User: How can a nanobody grip a site made mostly of loops, where greasy and aromatic side chains lie among exposed backbone groups? The target is peptide-methionine (R)-S-oxide reductase.

Target sequence: MSLTRYDESADWQKKLTPEQYVVTREKGTEVPFSGIYLNHNEVGMYHCVCCDAPLFSSESKFDAGTGWPSFSEAHGTWERDESNAGVVRRPDNSLGSTGTEVICRQCDAHLGHVFDDGPDPSGQRFCINSTALKFKPREN

Starting nanobody: EVQLVESGGGVVQPGGSLRLSCVASRINFRLRYMAWYRQTPGNQRDWLATILPDGSTKYADSVKGRFTVSRDNAKNTVYLQMNSLRPEDTALYYCRDLLFSYWGQGTLVTVSS

Folding the sequences together gives this model.
Amino acid sequence: MSLTRYDESADWQKKLTPEQYVVTREKGTEVPFSGIYLNHNEVGMYHCVCCDAPLFSSESKFDAGTGWPSFSEAHGTWERDESNAGVVRRPDNSLGSTGTEVICRQCDAHLGHVFDDGPDPSGQRFCINSTALKFKPREN
Amino acid sequence: EVQLVESGGGVVQPGGSLRLSCVASRINFRLRYMAWYRQTPGNQRDWLATILPDGSTKYADSVKGRFTVSRDNAKNTVYLQMNSLRPEDTALYYCRDLLFSYWGQGTLVTVSS
Repeated sequence: MSLTRYDESADWQKKLTPEQYVVTREKGTEVPFSGIYLNHNEVGMYHCVCCDAPLFSSESKFDAGTGWPSFSEAHGTWERDESNAGVVRRPDNSLGSTGTEVICRQCDAHLGHVFDDGPDPSGQRFCINSTALKFKPREN
Repeated sequence: EVQLVESGGGVVQPGGSLRLSCVASRINFRLRYMAWYRQTPGNQRDWLATILPDGSTKYADSVKGRFTVSRDNAKNTVYLQMNSLRPEDTALYYCRDLLFSYWGQGTLVTVSS
């Protein structure tokens, strides 16, 4: 994978906390039931902690009981079409089973994984690390 | 195809102990986040304890100090050691592969005098 224009590698270590760096740049997973957004229900948008791209709306957030924040679809999804969504999927076998990694489209930050056991209508469960996100409340 | 099978439930007096086991098959167990839940009739399943791949643990306040989760990667098994059992611990106990959301069938624990 080529480094992107956002991957000035020394800059990520300066910009991110160690915990954010491990999760987003080294494919870490935060401790379940520990994340600040697990039980968070404020209205707004969850952005990439690295590059500030909008990734998930609060309107898609649901409680899966797993210990990580869960979303039923990504920001920018249009009628199940993710081609312009803020996230992309890639295959991931690092957890000892075939899985689907979810990364930030803009900066390749690792966000978490997606599964097909989510709620209707999408059927999708985006299982996302709080540590990869920064919440911005809706303003009026 | 993936199976999680709990065992070790039974009837025990208050103050007693039980050890539950959950054997996993067809997963790379050493890489998985494993957890125990319990369910009483008419209620949602309550999270009790989690053990991470590195062996670190986290507990719900209701069981902290009384329950201990552990794993044996050679046997693909997660354990729940339950001490100082109380009547309110009576429940169906489940293990779960957290990220992939696989559940076992449950094992019944009854605490009564």

Expert: It has to cover nonpolar surface while giving any polar group it buries a hydrogen-bond partner. All structures and outcomes here are computed predictions, not assay measurements. Numbering runs sequentially along each chain, without an antibody scheme, and each design mutates the incumbent, the best binder so far.

User: Is L52T, in CDR2, predicted to harm or help the complex?

Expert: Help, so it becomes the incumbent. Leucine touches target V31 and P32; threonine keeps only V31, while binder T50 now reaches P32. The smaller side chain may let this loop settle closer.

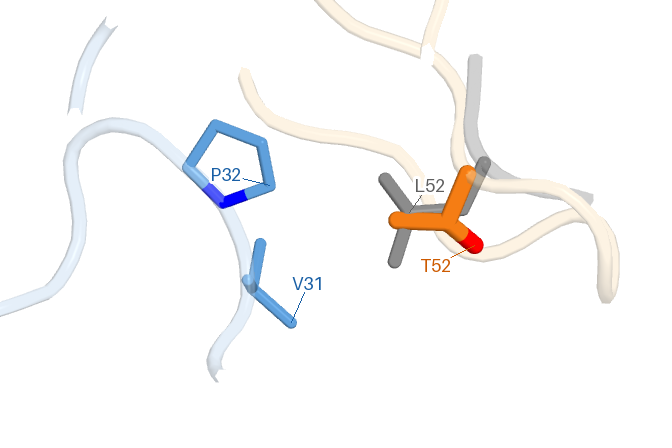
L52T beside target V31 and P32, with the old side chain gray, the new one orange and target residues blue. Each close-up shows one of several predicted models, with close polar atoms joined by dashes; the discussion ignores those that don't recur across predictions.

User: Predicted gain, loss or no change from T50K, K58S and R96I together?

Expert: A large loss, with no reliable binding pose. In the incumbent, T50 and K58 of CDR2 touch target P32 and F33 respectively, and R96 of CDR3 hydrogen-bonds to the backbone of target A64 and G65. Isoleucine's side chain cannot make such bonds, but the blame cannot be assigned to one mutation.

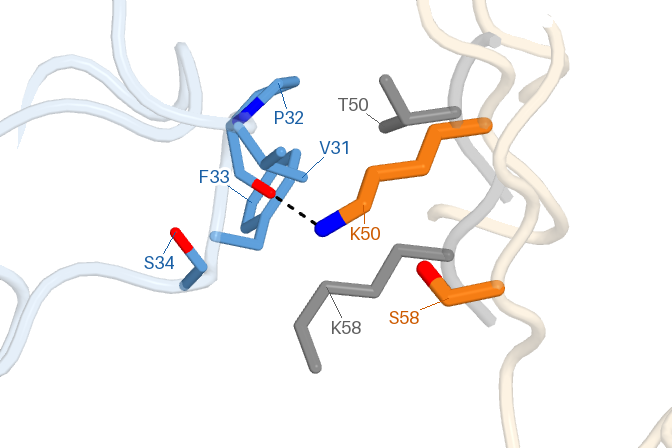
T50K and K58S near target V31, P32, F33 and S34.

User: Any predicted binding penalty from K58H alone?

Expert: Yes, a penalty. Lysine lies against target F33, whereas histidine touches target V31 instead. A long, flexible chain probably suits that aromatic ring better.

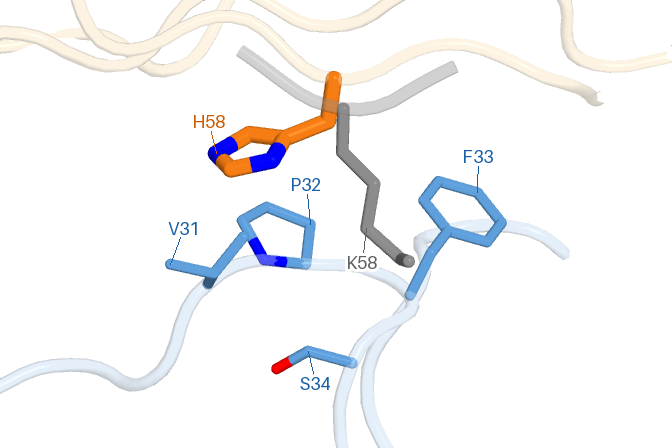
K58H near target V31, P32, F33 and S34.

User: Do L31W, F100L and S101E reduce predicted affinity?

Expert: Yes, sharply, and the model cannot place the binder with confidence. L31 in CDR1 and F100 in CDR3 both contact target L95, with F100 also meeting target S97 and F115. Binder S101 only grazes target D117 and R125. Reshaping two hydrophobic contacts or adding charge near D117 could each contribute.

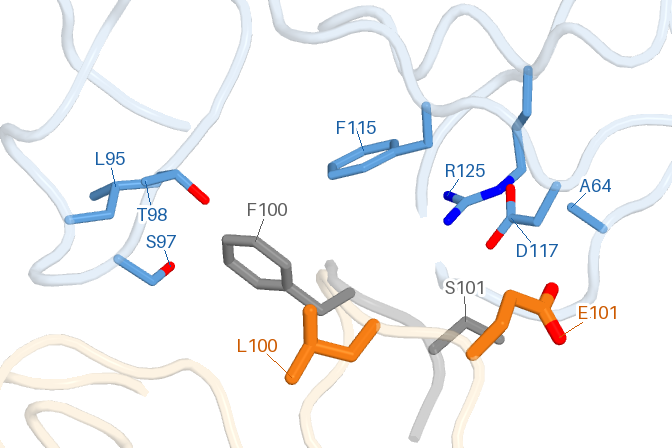
F100L and S101E near target L95, S97, F115, D117 and R125.

User: Is the R96Q variant's predicted binding stronger or weaker?

Expert: Much weaker. Arginine bonds to the backbone of target A64 and G65 and rests against T66, while glutamine just brushes G65. It presumably lacks the reach to replace arginine's hydrogen bonds.

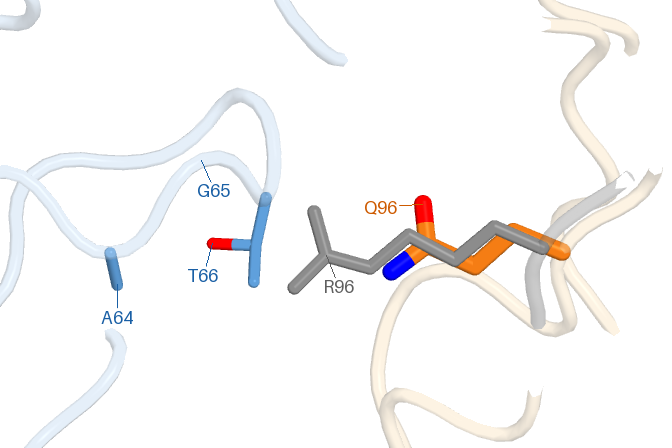
R96Q near target A64, G65 and T66.

User: Is L31R expected to be harmful or helpful?

Expert: Harmful. Arginine retains leucine's contact with target L95 and adds a hydrogen bond to the target's S94 backbone. That bond may not repay the cost of confining a charged, flexible chain beside a hydrophobic residue.

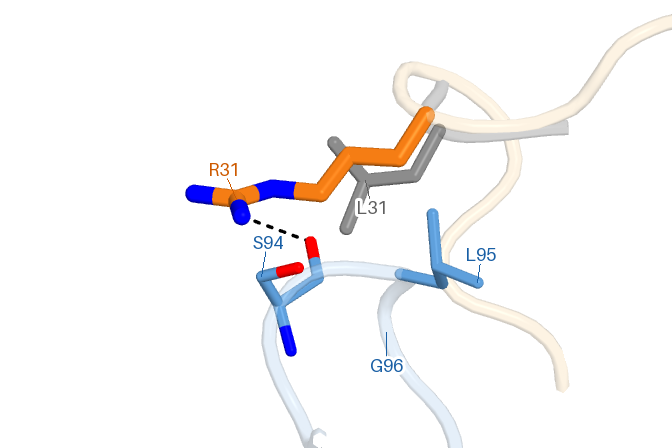
L31R near target S94, L95 and G96.

User: Gain, loss or no change in the prediction for Y33M, in CDR1?

Expert: A large loss. Methionine touches the same target residues as tyrosine, T29, P32 and W68, though binder R96 slips off target T66. The likely difference is shape: a flat, rigid ring suits proline and tryptophan surfaces better than a flexible chain.

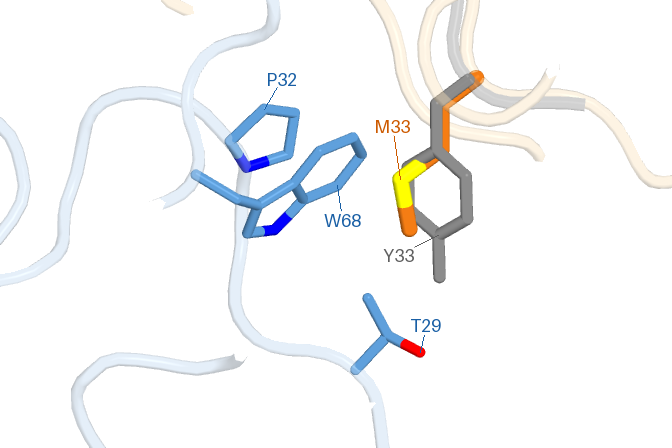
Y33M near target T29, P32 and W68.

User: Does F100I by itself carry a predicted penalty?

Expert: Yes, a heavy one, leaving no dependable pose. Phenylalanine spans target L95, S97 and F115. Isoleucine is also hydrophobic, so the ring's size and flatness seem to matter.

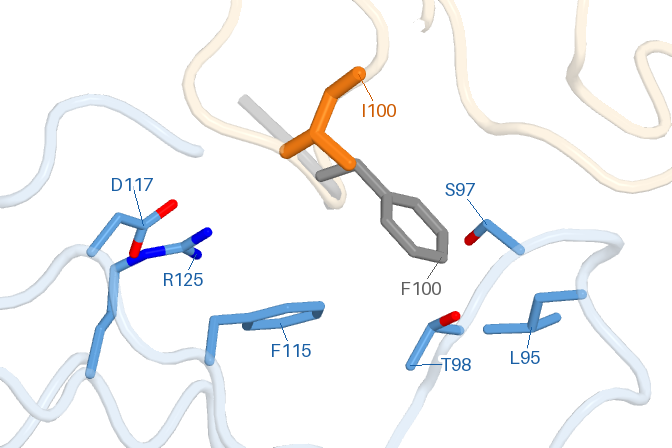
F100I near target L95, S97, T98 and F115.

User: Does L98I, in CDR3, reduce computed affinity?

Expert: Yes, it reduces it. Leucine contacts target P32, T66 and W68. Isoleucine keeps P32 and W68, but both it and binder R96 lose T66. Branching nearer the backbone apparently fits this space less well.

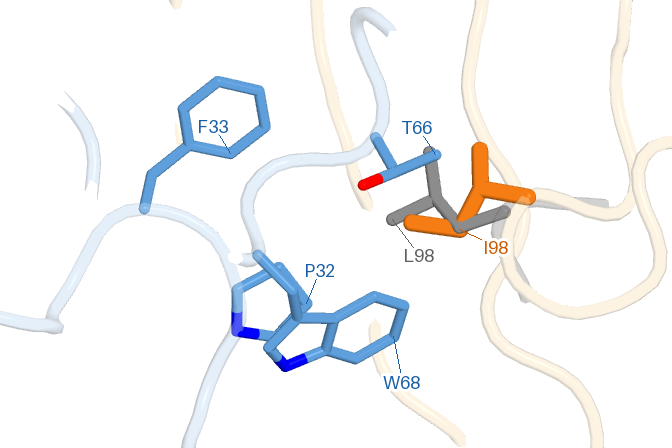
L98I near target P32, F33, T66 and W68.

User: Stronger or weaker predicted binding with R32I, in CDR1?

Expert: Far weaker, and the binder's placement becomes uncertain. Arginine hydrogen-bonds to target S97 and the backbone of L95 and G96. A hydrocarbon side chain offers no donors, which probably leaves that loop unanchored.

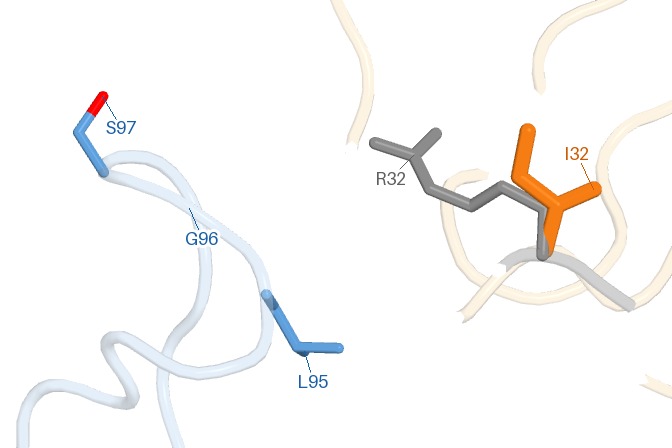
R32I near target L95, G96 and S97.

User: Do T52L, K58H and F100Y together harm or help the modelled complex?

Expert: They harm it greatly. L52 trades target V31 for P32, which binder T50 loses, and H58 again leaves target F33 for V31. Y100 holds target F115 but loses L95 and S97. Since this design also undoes a gain and repeats a loss, tyrosine's own cost is unknown.

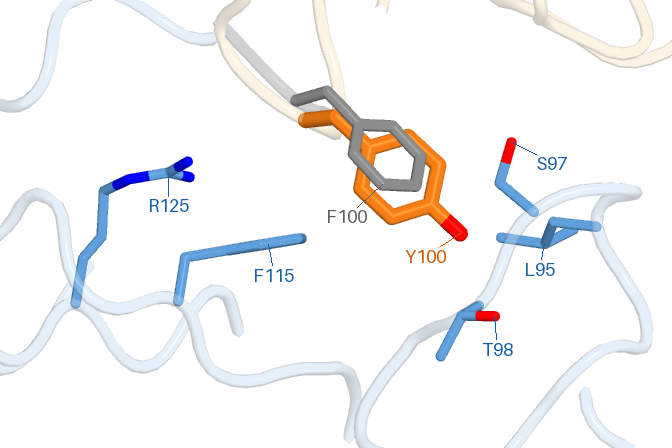
F100Y near target L95, S97, T98, F115 and R125.

User: Is K58I a predicted gain, a loss or no change?

Expert: A loss. Like histidine, isoleucine gives up target F33 for V31. Both lack lysine's length and full positive charge, either of which could favor contact with the ring.

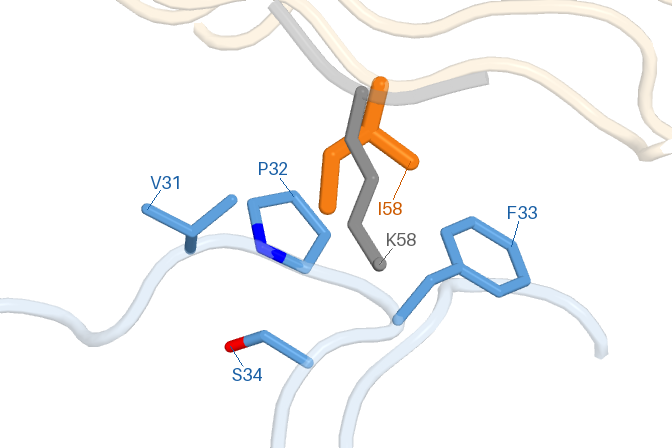
K58I near target V31, P32, F33 and S34.

User: Any expected penalty from N28I, F29L and Y33F, all in CDR1?

Expert: None; they bring a bonus, and all three enter the incumbent. Binder position 28 loses its contact with target G96, and position 29 has no stable contact before or after. Binder F33 meets target T29, P32 and W68, just as tyrosine does. This fits a need for the ring rather than its hydroxyl, but the contacts do not explain the gain, and no single mutation can take credit.

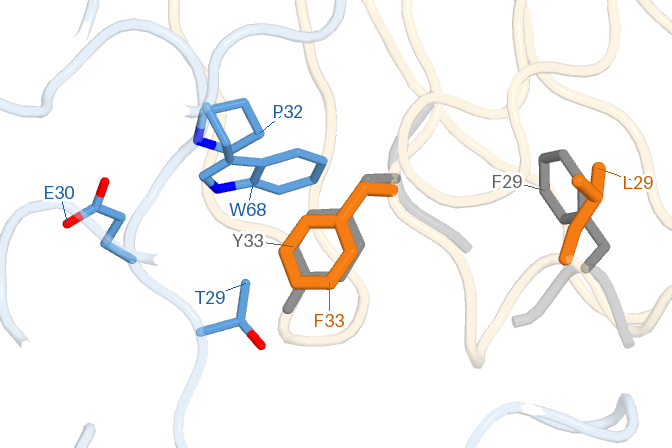
Y33F and F29L near target T29, E30, P32 and W68.

User: Do L31G, L98F and L99I lower predicted affinity?

Expert: Yes, greatly, and no trustworthy pose emerges. Glycine removes the side chain that meets target L95, and phenylalanine adds bulk beside target P32, T66 and W68. In the incumbent, L99 of CDR3 nestles among target W68, H113, F115 and C127, with its backbone bonded to target R125. Any of these changes could disturb the fit.

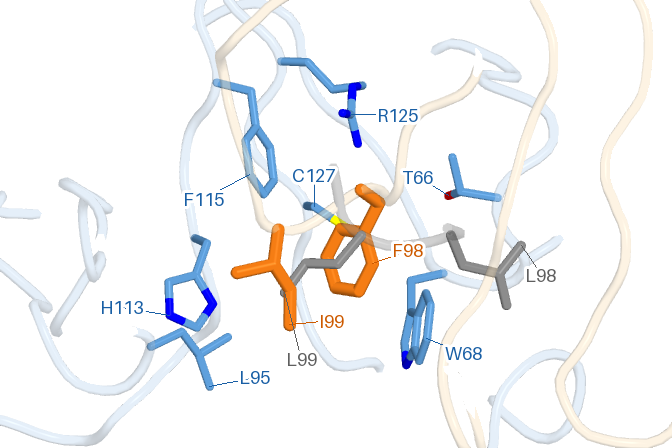
L99I and L98F near target T66, W68, H113, F115, R125 and C127.

User: Is binding computed to be stronger or weaker with T50V?

Expert: Stronger, making this the incumbent. Both side chains touch target P32. Valine has nearly threonine's shape, with a methyl replacing the hydroxyl, which plausibly suits the nonpolar proline ring.

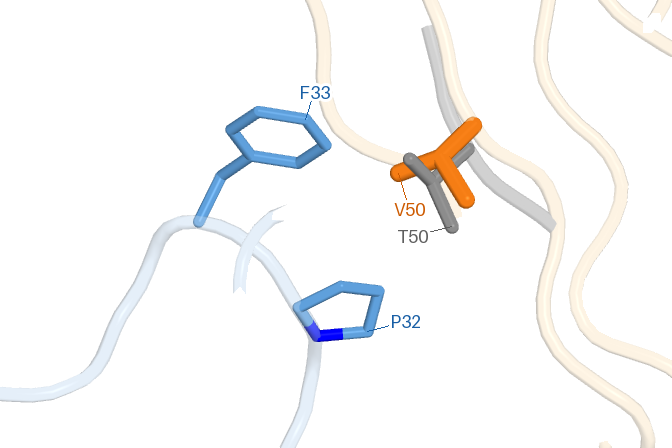
T50V near target P32 and F33.

User: Is V50F harmful or helpful in the model?

Expert: Harmful. Phenylalanine extends the contact from target P32 to V31 and F33, but binder K58 loses target F33. The larger ring seems to crowd out a useful neighbor.

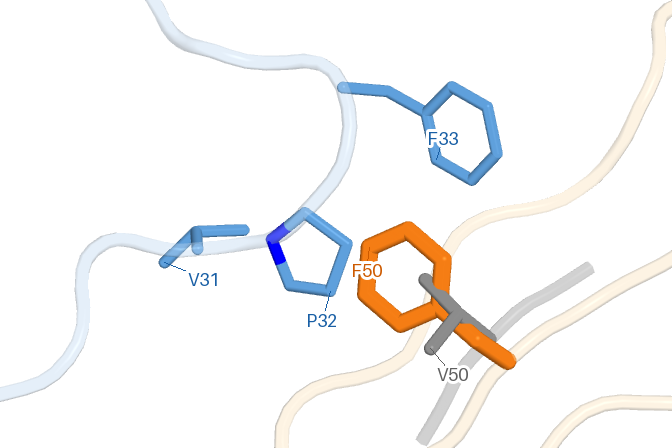
V50F near target V31, P32 and F33.

User: Which design is best overall?

Expert: The one carrying N28I, F29L, Y33F, T50V and L52T. It is predicted to bind far better than the starting nanobody, with a confidently modelled interface.

Final sequence: EVQLVESGGGVVQPGGSLRLSCVASRIILRLRFMAWYRQTPGNQRDWLAVITPDGSTKYADSVKGRFTVSRDNAKNTVYLQMNSLRPEDTALYYCRDLLFSYWGQGTLVTVSS

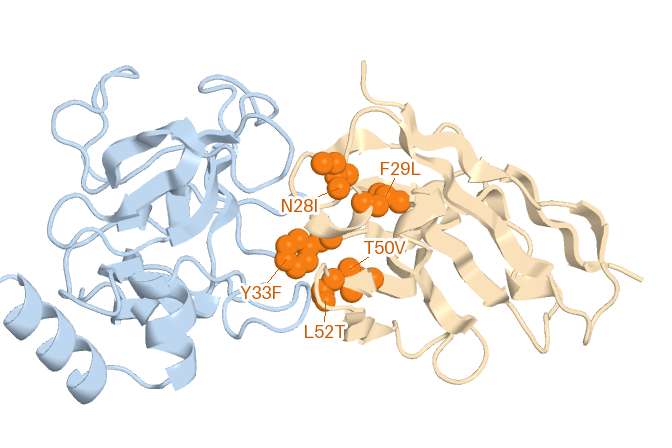
The whole final complex, with the target pale blue, the binder pale orange and side chains that differ from the start as orange spheres.

User: What does this target want from a binder?

Expert: The predictions favor nonpolar side chains of particular shapes, flanked by arginines that reach the target's backbone. On the binder, that means an aromatic ring at 33 and leucine at 98 against target P32 and W68, plus phenylalanine at 100 and leucine at 31 against target L95. Binder R32 anchors the target's L95 to S97 loop, and binder R96 holds the backbone of target A64 and G65.

In CDR2, they favor compact residues, valine at 50 and threonine at 52, with lysine at 58 reaching target F33. Binder L99 fills the patch around target W68, F115 and C127, while framework Y37 bonds to the target's G65 backbone and framework W47 meets target F33, though none of these three is tested alone.

They disfavor replacing either arginine, trading the rings at binder 33 or 100 for aliphatic chains, shifting the branch at 98, or putting arginine at 31 or bulk at 50. An added contact is no guarantee of better predicted binding, especially when it costs a neighbor its own.